# Nanobody variants against an HTH hxlR-type domain-containing protein

The target was an HTH hxlR-type domain-containing protein: MVYNVGKKRGDPMPVQLNECPVEVVISSLSGRWKIPIYRYLYNNNQPVRYSALLRHLPSISKKVLTEQLRELERDGIVERKSYPEPRPKVEYTLTSTGRSMIGFLDKISEWGMKHMLSQKEAQKS

The starting binder was a nanobody, numbered sequentially along its chain: QVQLVESGGGLVQAGGSLRLSCAASGSFNFEVAMGWYRQAPGKQRELVAAIAFLFETGYGDFVKGRFTISRGNAKNTVYLQMNSLSVEDTAVYYCAALVVLRDLSVRIYWGQGTQVTVSS

Backbone model:
């Protein structure tokens, strides 16, 4: 819980915490739904209702959407906003950290498209 | 390791439609892009359509307007809706996925192919 607990125990850091920063970032977006959720939140540029996410992401179940959003929140990419009155309302948006990821995500997406369009070396990567 | 499974191929009359699907499974961080390629007898494999993991799609010059690639994001699945088919579209259609593996290497994986045959 507090930062000092891990320092004094002598236990090694979790493998993810000791890994390359690139690996940590890629792992935080791994899975079927995190990139699609990111895309939708980024394009809206404002908080989005849970129900809107559910409608926009065809075939996702409520259980899976909730789990994916919890993970994105834990990783600091998405923040949850709750409005208890007069009707319960929950919205999601990208954190400043999450929004800043677009800079490298754009480059990855552009690279992927160019690779597929110019496929000349099947064994390249 | 990654496996791609295509389905939806078959025999169809000219002017008809088919919908191909491809599902990717296995251990990887994420796919950067997925797409469809085809190879007719005696011809080189050629791009039909591709979709990147953010917003971009691309098509071979010969298929724009008739075919549409779309993503079923829940299952690492892509679809190719093929309309107004002609005999020249007869080929084996291959799904491809460009993925980032857990060791951060980037690999392209291919399905085994599904036959599409268009009869006149």
């Amino acid at each position: 819980m507090v930062y000092n607990v891990g320092k004094k125990r002598g236990d090694p850091m979790p493998v993810q915490l000791n890994e390359c920063p690139v690996e940590v970032v890629i792992s935080s977006l791994s899975g079927r739904w995190k990139i699609p959720i990111y895309r939708y939140l980024y394009n809206n540029n404002q908080p989005v209702r849970y129900s809107a996410l559910l409608r926009h992401l065809p075939s996702i179940s409520k259980k899976v959407l909730t789990e994916q959003l919890r993970e994105l929140e834990r990783d600091g990419i998405v923040e949850r906003k709750s409005y208890p009155e007069p009707r319960p309302k929950v919205e999601y948006t990208l954190t400043s950290t999450g929004r800043s990821m677009i800079g490298f995500l754009d480059k990855i997406s552009e690279w992927g498209m160019k690779h597929m369009l110019s496929q000349k070396e099947a064994q390249k990567s | 390791q990654v496996q791609l499974v295509e389905s939806g191929g078959g025999l169809v009359q000219a002017g008809g439609s088919l919908r191909l699907s491809c599902a990717a499974s296995g251990s990887f961080n994420f796919e950067v892009a997925m797409g469809w390629y085809r190879q007719a007898p005696g011809k080189q494999r050629e791009l039909v359509a591709a979709i990147a993991f953010l917003f971009e799609t691309g098509y071979g010059d010969f298929v724009k307007g008739r075919f549409t690639i779309s993503r079923g994001n829940a299952k690492n699945t892509v679809y190719l809706q093929m309309n107004s088919l002609s005999v020249e579209d007869t080929a084996v259609y291959y799904c491809a996925a460009l993925v980032v593996l857990r060791d951060l290497s980037v690999r392209i994986y291919w399905g085994q192919g599904t036959q599409v045959t268009v009869s006149s």

All structures and effects on binding were computed predictions, not measurements.

## CDR2 and CDR3 against the target's helices

The G58T/L104R/R107K mutant showed far poorer predicted binding than the starting design, which remained the template. Binder L104 had rested against target E23, G58 had grazed target M113, and R107 had made no steady contact. The mutant could not be placed reliably on the target, so its contacts offered no explanation.

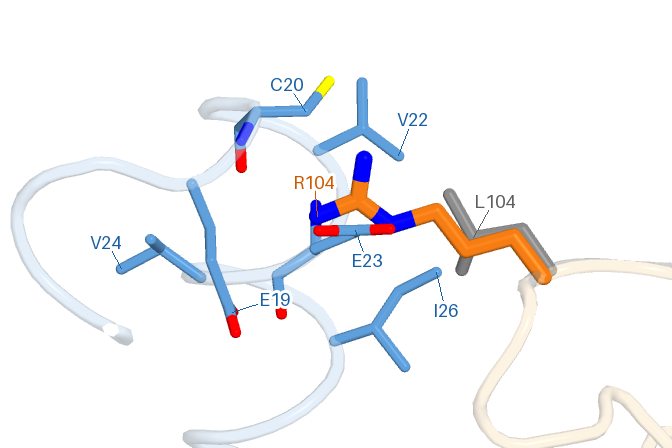
L104R laid onto the earlier pose near target V22, E23 and I26, with the old side chain gray, the new one orange and target residues blue. Here and below, any dashes link polar atoms that lie close in one sampled model; the description keeps to bonds found in a majority of the models.

The A52D form of the binder was predicted to grip the target more tightly and became the template. In CDR2, A52 had touched only target M113. The aspartate kept that contact and also packed against target S109 and hydrogen-bonded to it. Giving the serine a small polar partner probably outweighed the packing lost at target G112 and N43.

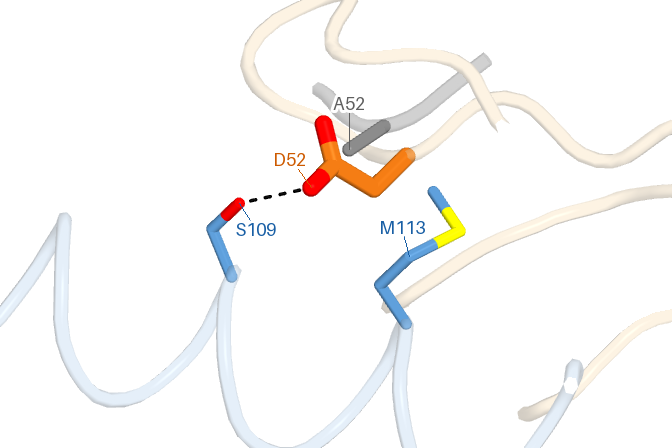
A52D beside target S109 and M113.

With A33Y, M34V and F53Y, modelled affinity fell far below the template's, and no reliable pose emerged. Binder A33 had sat against target M116, which M34 only brushed, while F53 had nestled among target I35, L105, I108 and S109. Crowding at 33 or a hydroxyl in the largely nonpolar site of 53 could have been responsible.

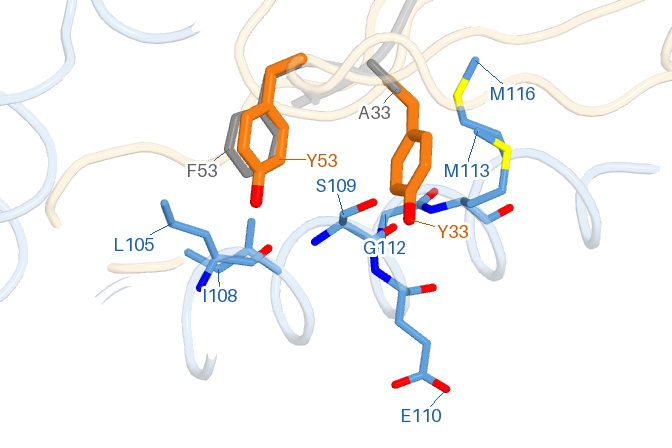
F53Y and A33Y laid onto the earlier pose near target L105, I108, S109 and M116.

For G58K, predicted binding stayed about level, and the template was kept. Where the CDR2 glycine had grazed target M113, the lysine lay against both M113 and L117. Binder D52 stopped packing on target S109, however, which may have offset the gain.

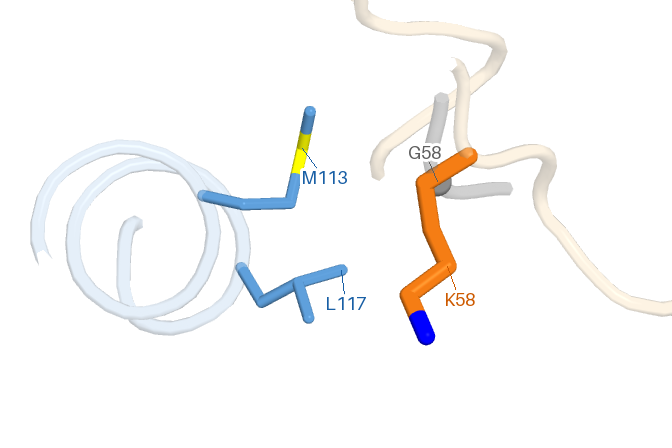
G58K beside target M113 and L117.

The D52W/F55T/I108S mutant showed far poorer computed binding and had no dependable pose. It removed the aspartate bonded to target S109, the ring lying on target P36 and R39, and the CDR3 isoleucine that met target Q119. Tryptophan may have been too bulky at 52, but the effects could not be separated.

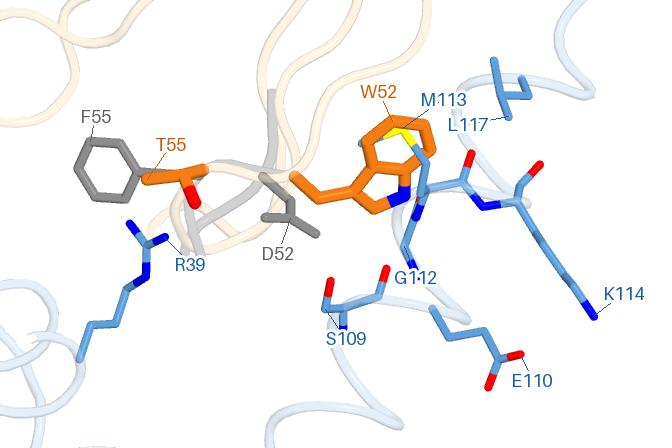
D52W and F55T laid onto the earlier pose near target R39, S109 and M113.

The G58K/R102P/I108M form was predicted to hold the target more tightly, and all three substitutions entered the template. Binder K58 again reached target M113 and L117, while position 102 made no steady contact before or after. Binder M108 kept target Q119 and added M116, plausibly through methionine's longer, flexible side chain. In CDR1, N29 gained a backbone hydrogen bond with target G31, and F30 met target I35. Since G58K alone had been neutral, the gain probably required at least one of the CDR3 substitutions.

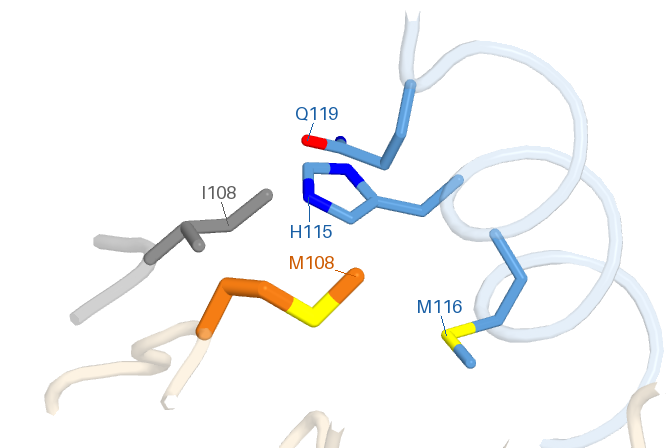
I108M beside target H115, M116 and Q119.

## CDR1 and its neighbouring loops

With V32I, K58E and L104G, predicted affinity decreased relative to the template. Binder I32 touched target I108 as valine had, but E58 no longer reached target L117, and G104 gave up leucine's packing on target E23 and I26. Binder N29 also lost its hydrogen bonds to target S30 and G31. Any of these losses could have contributed.

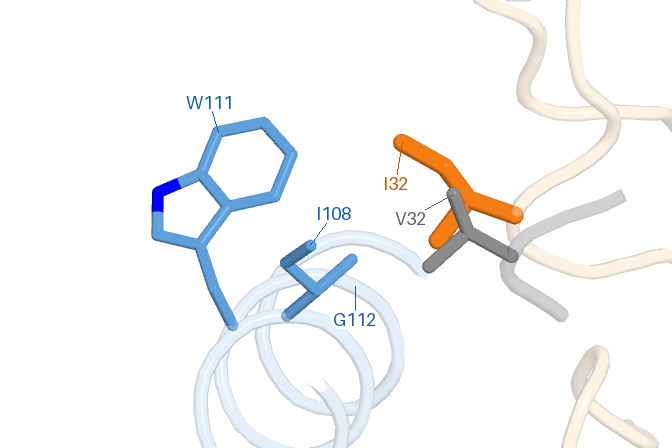
V32I beside target I108, W111 and G112.

For A33V, F53L and K58E together, computed binding went down. Binder V33 added target G112 and M113 to alanine's contact with M116, and E58 retained target M113 and L117. The smaller L53 held target I108 and S109 but lost I35, L105 and the backbone hydrogen bond to R39. The extra packing at 33 apparently did not compensate.

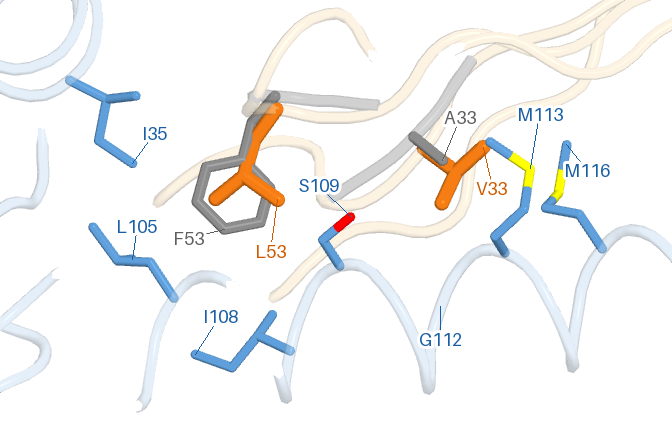
F53L and A33V near target I35, I108, S109 and M116.

The F30L mutant showed poorer predicted binding. Binder F30 had packed against target I35, whereas leucine only skimmed I26, I35 and I108. Hydrogen bonds from binder N29 to target S30 and G31 disappeared, as did that from the F53 backbone to target R39. A loose fit in this hydrophobic patch seemed to unsettle neighbouring contacts.

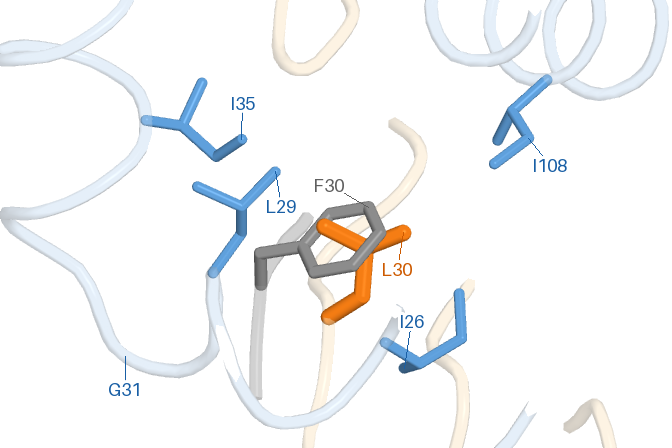
F30L among target I26, I35 and I108.

The N29F form was expected to grip less tightly than the template. Binder N29 had hydrogen-bonded to the target loop at S30 and G31. Phenylalanine, whose side chain cannot make such bonds, lay instead on the helix at target E23 and I26, and the pose shifted. Binder F30 and V32 came away from target I35 and I108, losses that a new salt bridge from binder E56 to target R39 apparently could not repay.

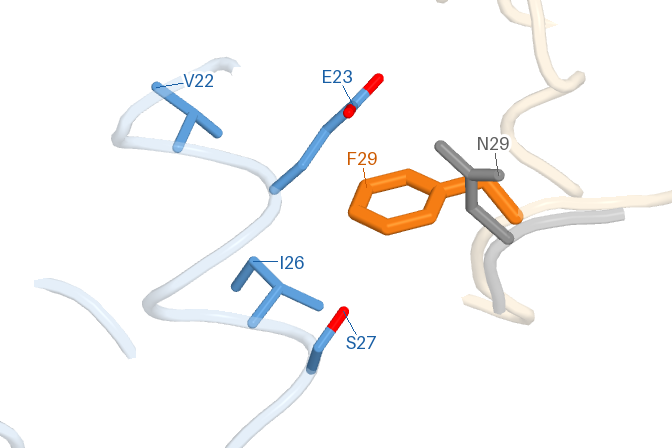
N29F near target E23 and I26, with the old binder laid onto the new pose.

With F30I, F55I and L104I, modelled affinity roughly matched that of the template, which was retained. Binder I30 leaned on target I26 in place of I35, I55 still met target R39, and I104 still met target E23 and I26. Each position stayed hydrophobic and in contact, which may explain the tolerance.

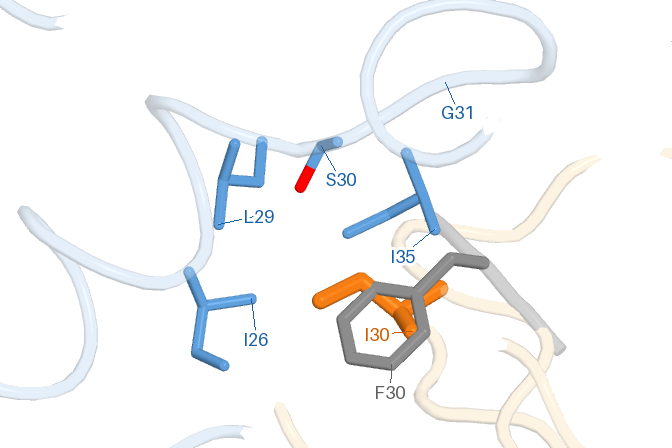
F30I near target I26, L29 and I35.

For V32I, F55G and M108F, predicted binding dropped. Binder I32 kept its contact with target I108, and binder F108 covered target M116 and Q119 as methionine had. Glycine at 55 left nothing to lie along target R39, and framework N73 lost a hydrogen bond to target H56. The missing side chain was a plausible cause, though it was not tested alone.

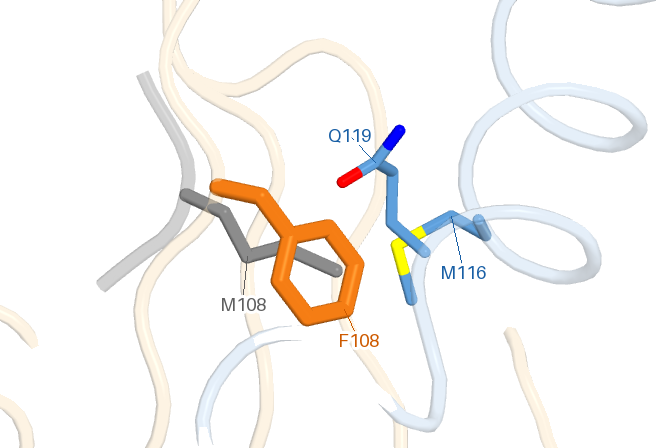
M108F beside target M116 and Q119.

The F30R/L98V/P102L mutant showed far poorer predicted binding and could not be positioned with confidence. Binder F30 had rested on target I35 and L98 on target G112 and H115, while P102 had no steady partner. A charge in the hydrophobic patch, or a shorter reach from 98, might have disrupted the fit.

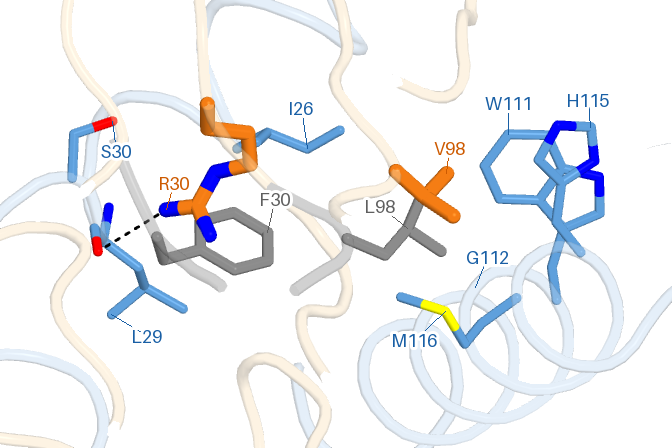
L98V and F30R near target I26, L29, G112 and H115.

## CDR2 along the helix at target D106

The F53L/E56K/K58W form was predicted to grip more tightly and became the template. Binder E56 had only brushed target S109 and M113, but lysine formed a salt bridge with target D106, suggesting that a positive charge suited this spot. W58 took over lysine's packing on target M113 and L117, offering them a broad nonpolar ring. L53 lost target L105 but this time kept I35 and the backbone bond to R39, and binder D52 regained its packing on target S109. No substitution could be credited alone.

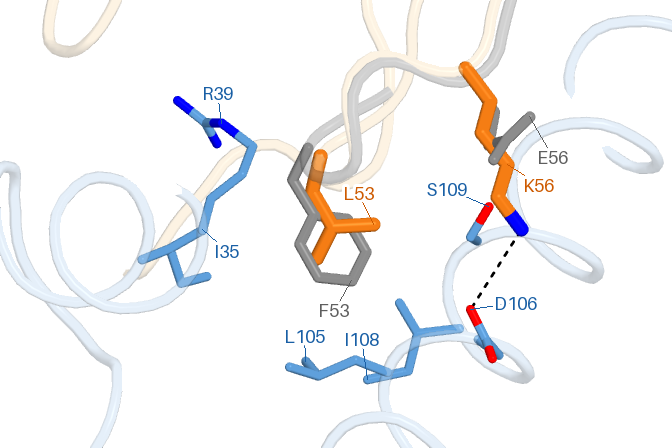
F53L and E56K near target I35, R39, D106 and S109.

With N29R, L54F and L98I, computed affinity fell far below the new template's. Binder R29 preserved the loop contacts and added hydrogen bonds to target S27 and S30, while I98 exchanged target W111 for M116. F54 left target D106 and S109 for Y38 and R39, and neighbouring L53 lost target I108 and S109. CDR2's weaker seating on this helix may have outweighed the added bonds.

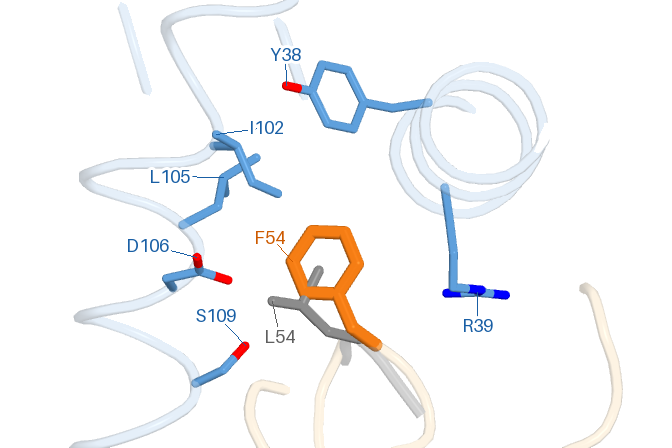
L54F among target Y38, R39, I102, L105, D106 and S109.

## The contacts around target I26 and S109

For F30Y, D52Y and A96D, predicted binding went down sharply, leaving no trustworthy pose. Binder F30 had packed on target I26 and I35, D52 had bonded to target S109, and A96 had grazed target M116. Added bulk at 52 or new polar groups beside nonpolar surfaces were possible causes.

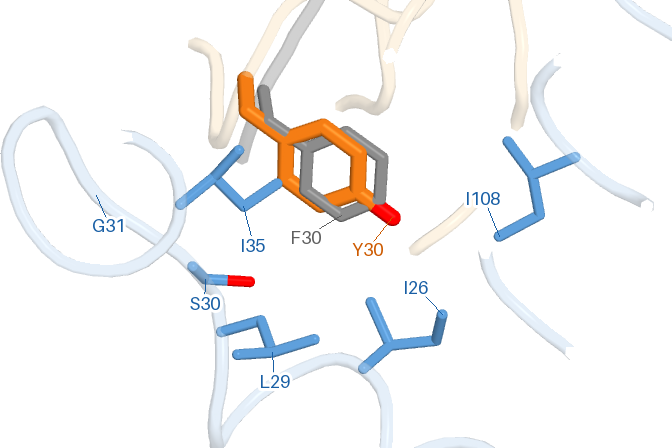
F30Y laid onto the earlier pose near target I26, I35 and I108.

The F30A mutant showed far poorer modelled binding. Phenylalanine had spanned target I26 and I35, but alanine scarcely reached I26. As with F30L, the backbone hydrogen bonds from binder positions 29 and 53 to target G31 and R39 vanished, suggesting that filling this patch helped seat both CDR1 and CDR2.

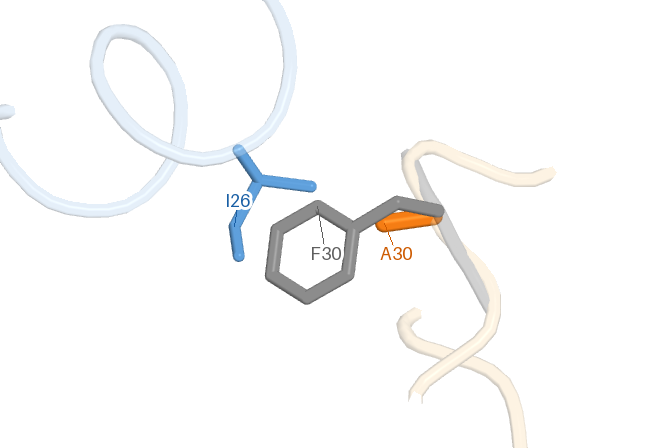
F30A beside target I26, with the old binder laid onto the new pose.

The N29S/D52G/F55E form was predicted to hold the target far less tightly. Binder S29 kept the contacts with target S30 and G31, and E55 still lay against target R39. G52, however, lost the hydrogen bond to target S109 and most of its packing, and binder K56 lost its salt bridge to target D106. A new salt bridge from binder E31 to target R39 apparently fell short of replacing them.

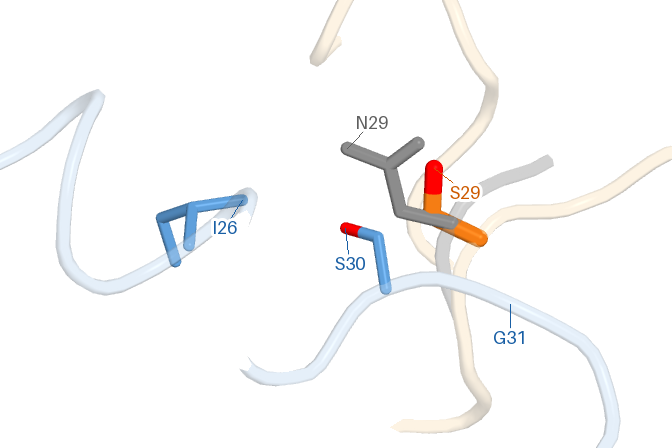
N29S near target I26, S30 and G31.

## What the target wants from a binder

The best design carried A52D, F53L, E56K, G58W, R102P and I108M relative to the start. It was predicted to bind far better than the starting design, with a confidently modelled interface.

Its sequence was: QVQLVESGGGLVQAGGSLRLSCAASGSFNFEVAMGWYRQAPGKQRELVAAIDLLFKTWYGDFVKGRFTISRGNAKNTVYLQMNSLSVEDTAVYYCAALVVLPDLSVRMYWGQGTQVTVSS

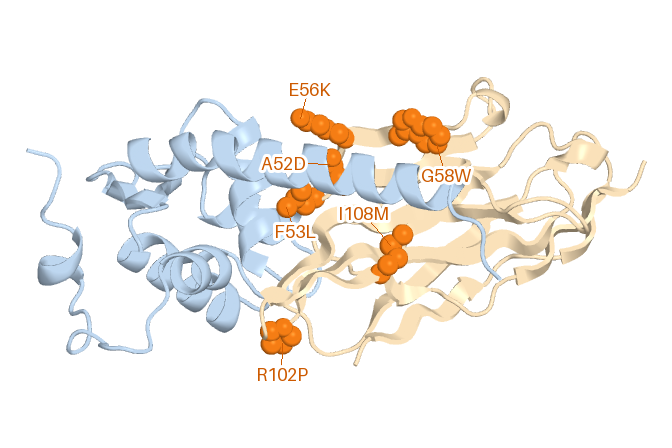
The whole final complex, with the target pale blue, the binder pale orange and side chains that differ from the start as orange spheres.

In CDR1, the predictions favored a substantial hydrophobic side chain at binder position 30, facing target I26 and I35. Phenylalanine served well and isoleucine was tolerated in a combination, but leucine fared worse and alanine far worse. At 29, asparagine was preferred to phenylalanine beside the target's S30–G31 loop.

In CDR2, they favored aspartate at 52 as a compact hydrogen-bonding partner for target S109, the only gain isolated by a single substitution. Evidence from combinations supported leucines at 53 and 54 against the helix around target S109, a hydrophobic side chain at 55 along target R39, lysine at 56 opposite target D106, and tryptophan at 58 over target M113 and L117.

In CDR3, the favored arrangement placed L98 on target W111, G112 and H115, leucine or isoleucine at 104 on target E23 and I26, and M108 on target M116 and Q119.

The predictions disfavored mutants with large aromatics at 52, glycine at 52, 55 or 104, or arginine or tyrosine at 30, although each of these came with other substitutions. New hydrogen bonds and salt bridges did not rescue mutants that loosened the packing of CDR1 or CDR2.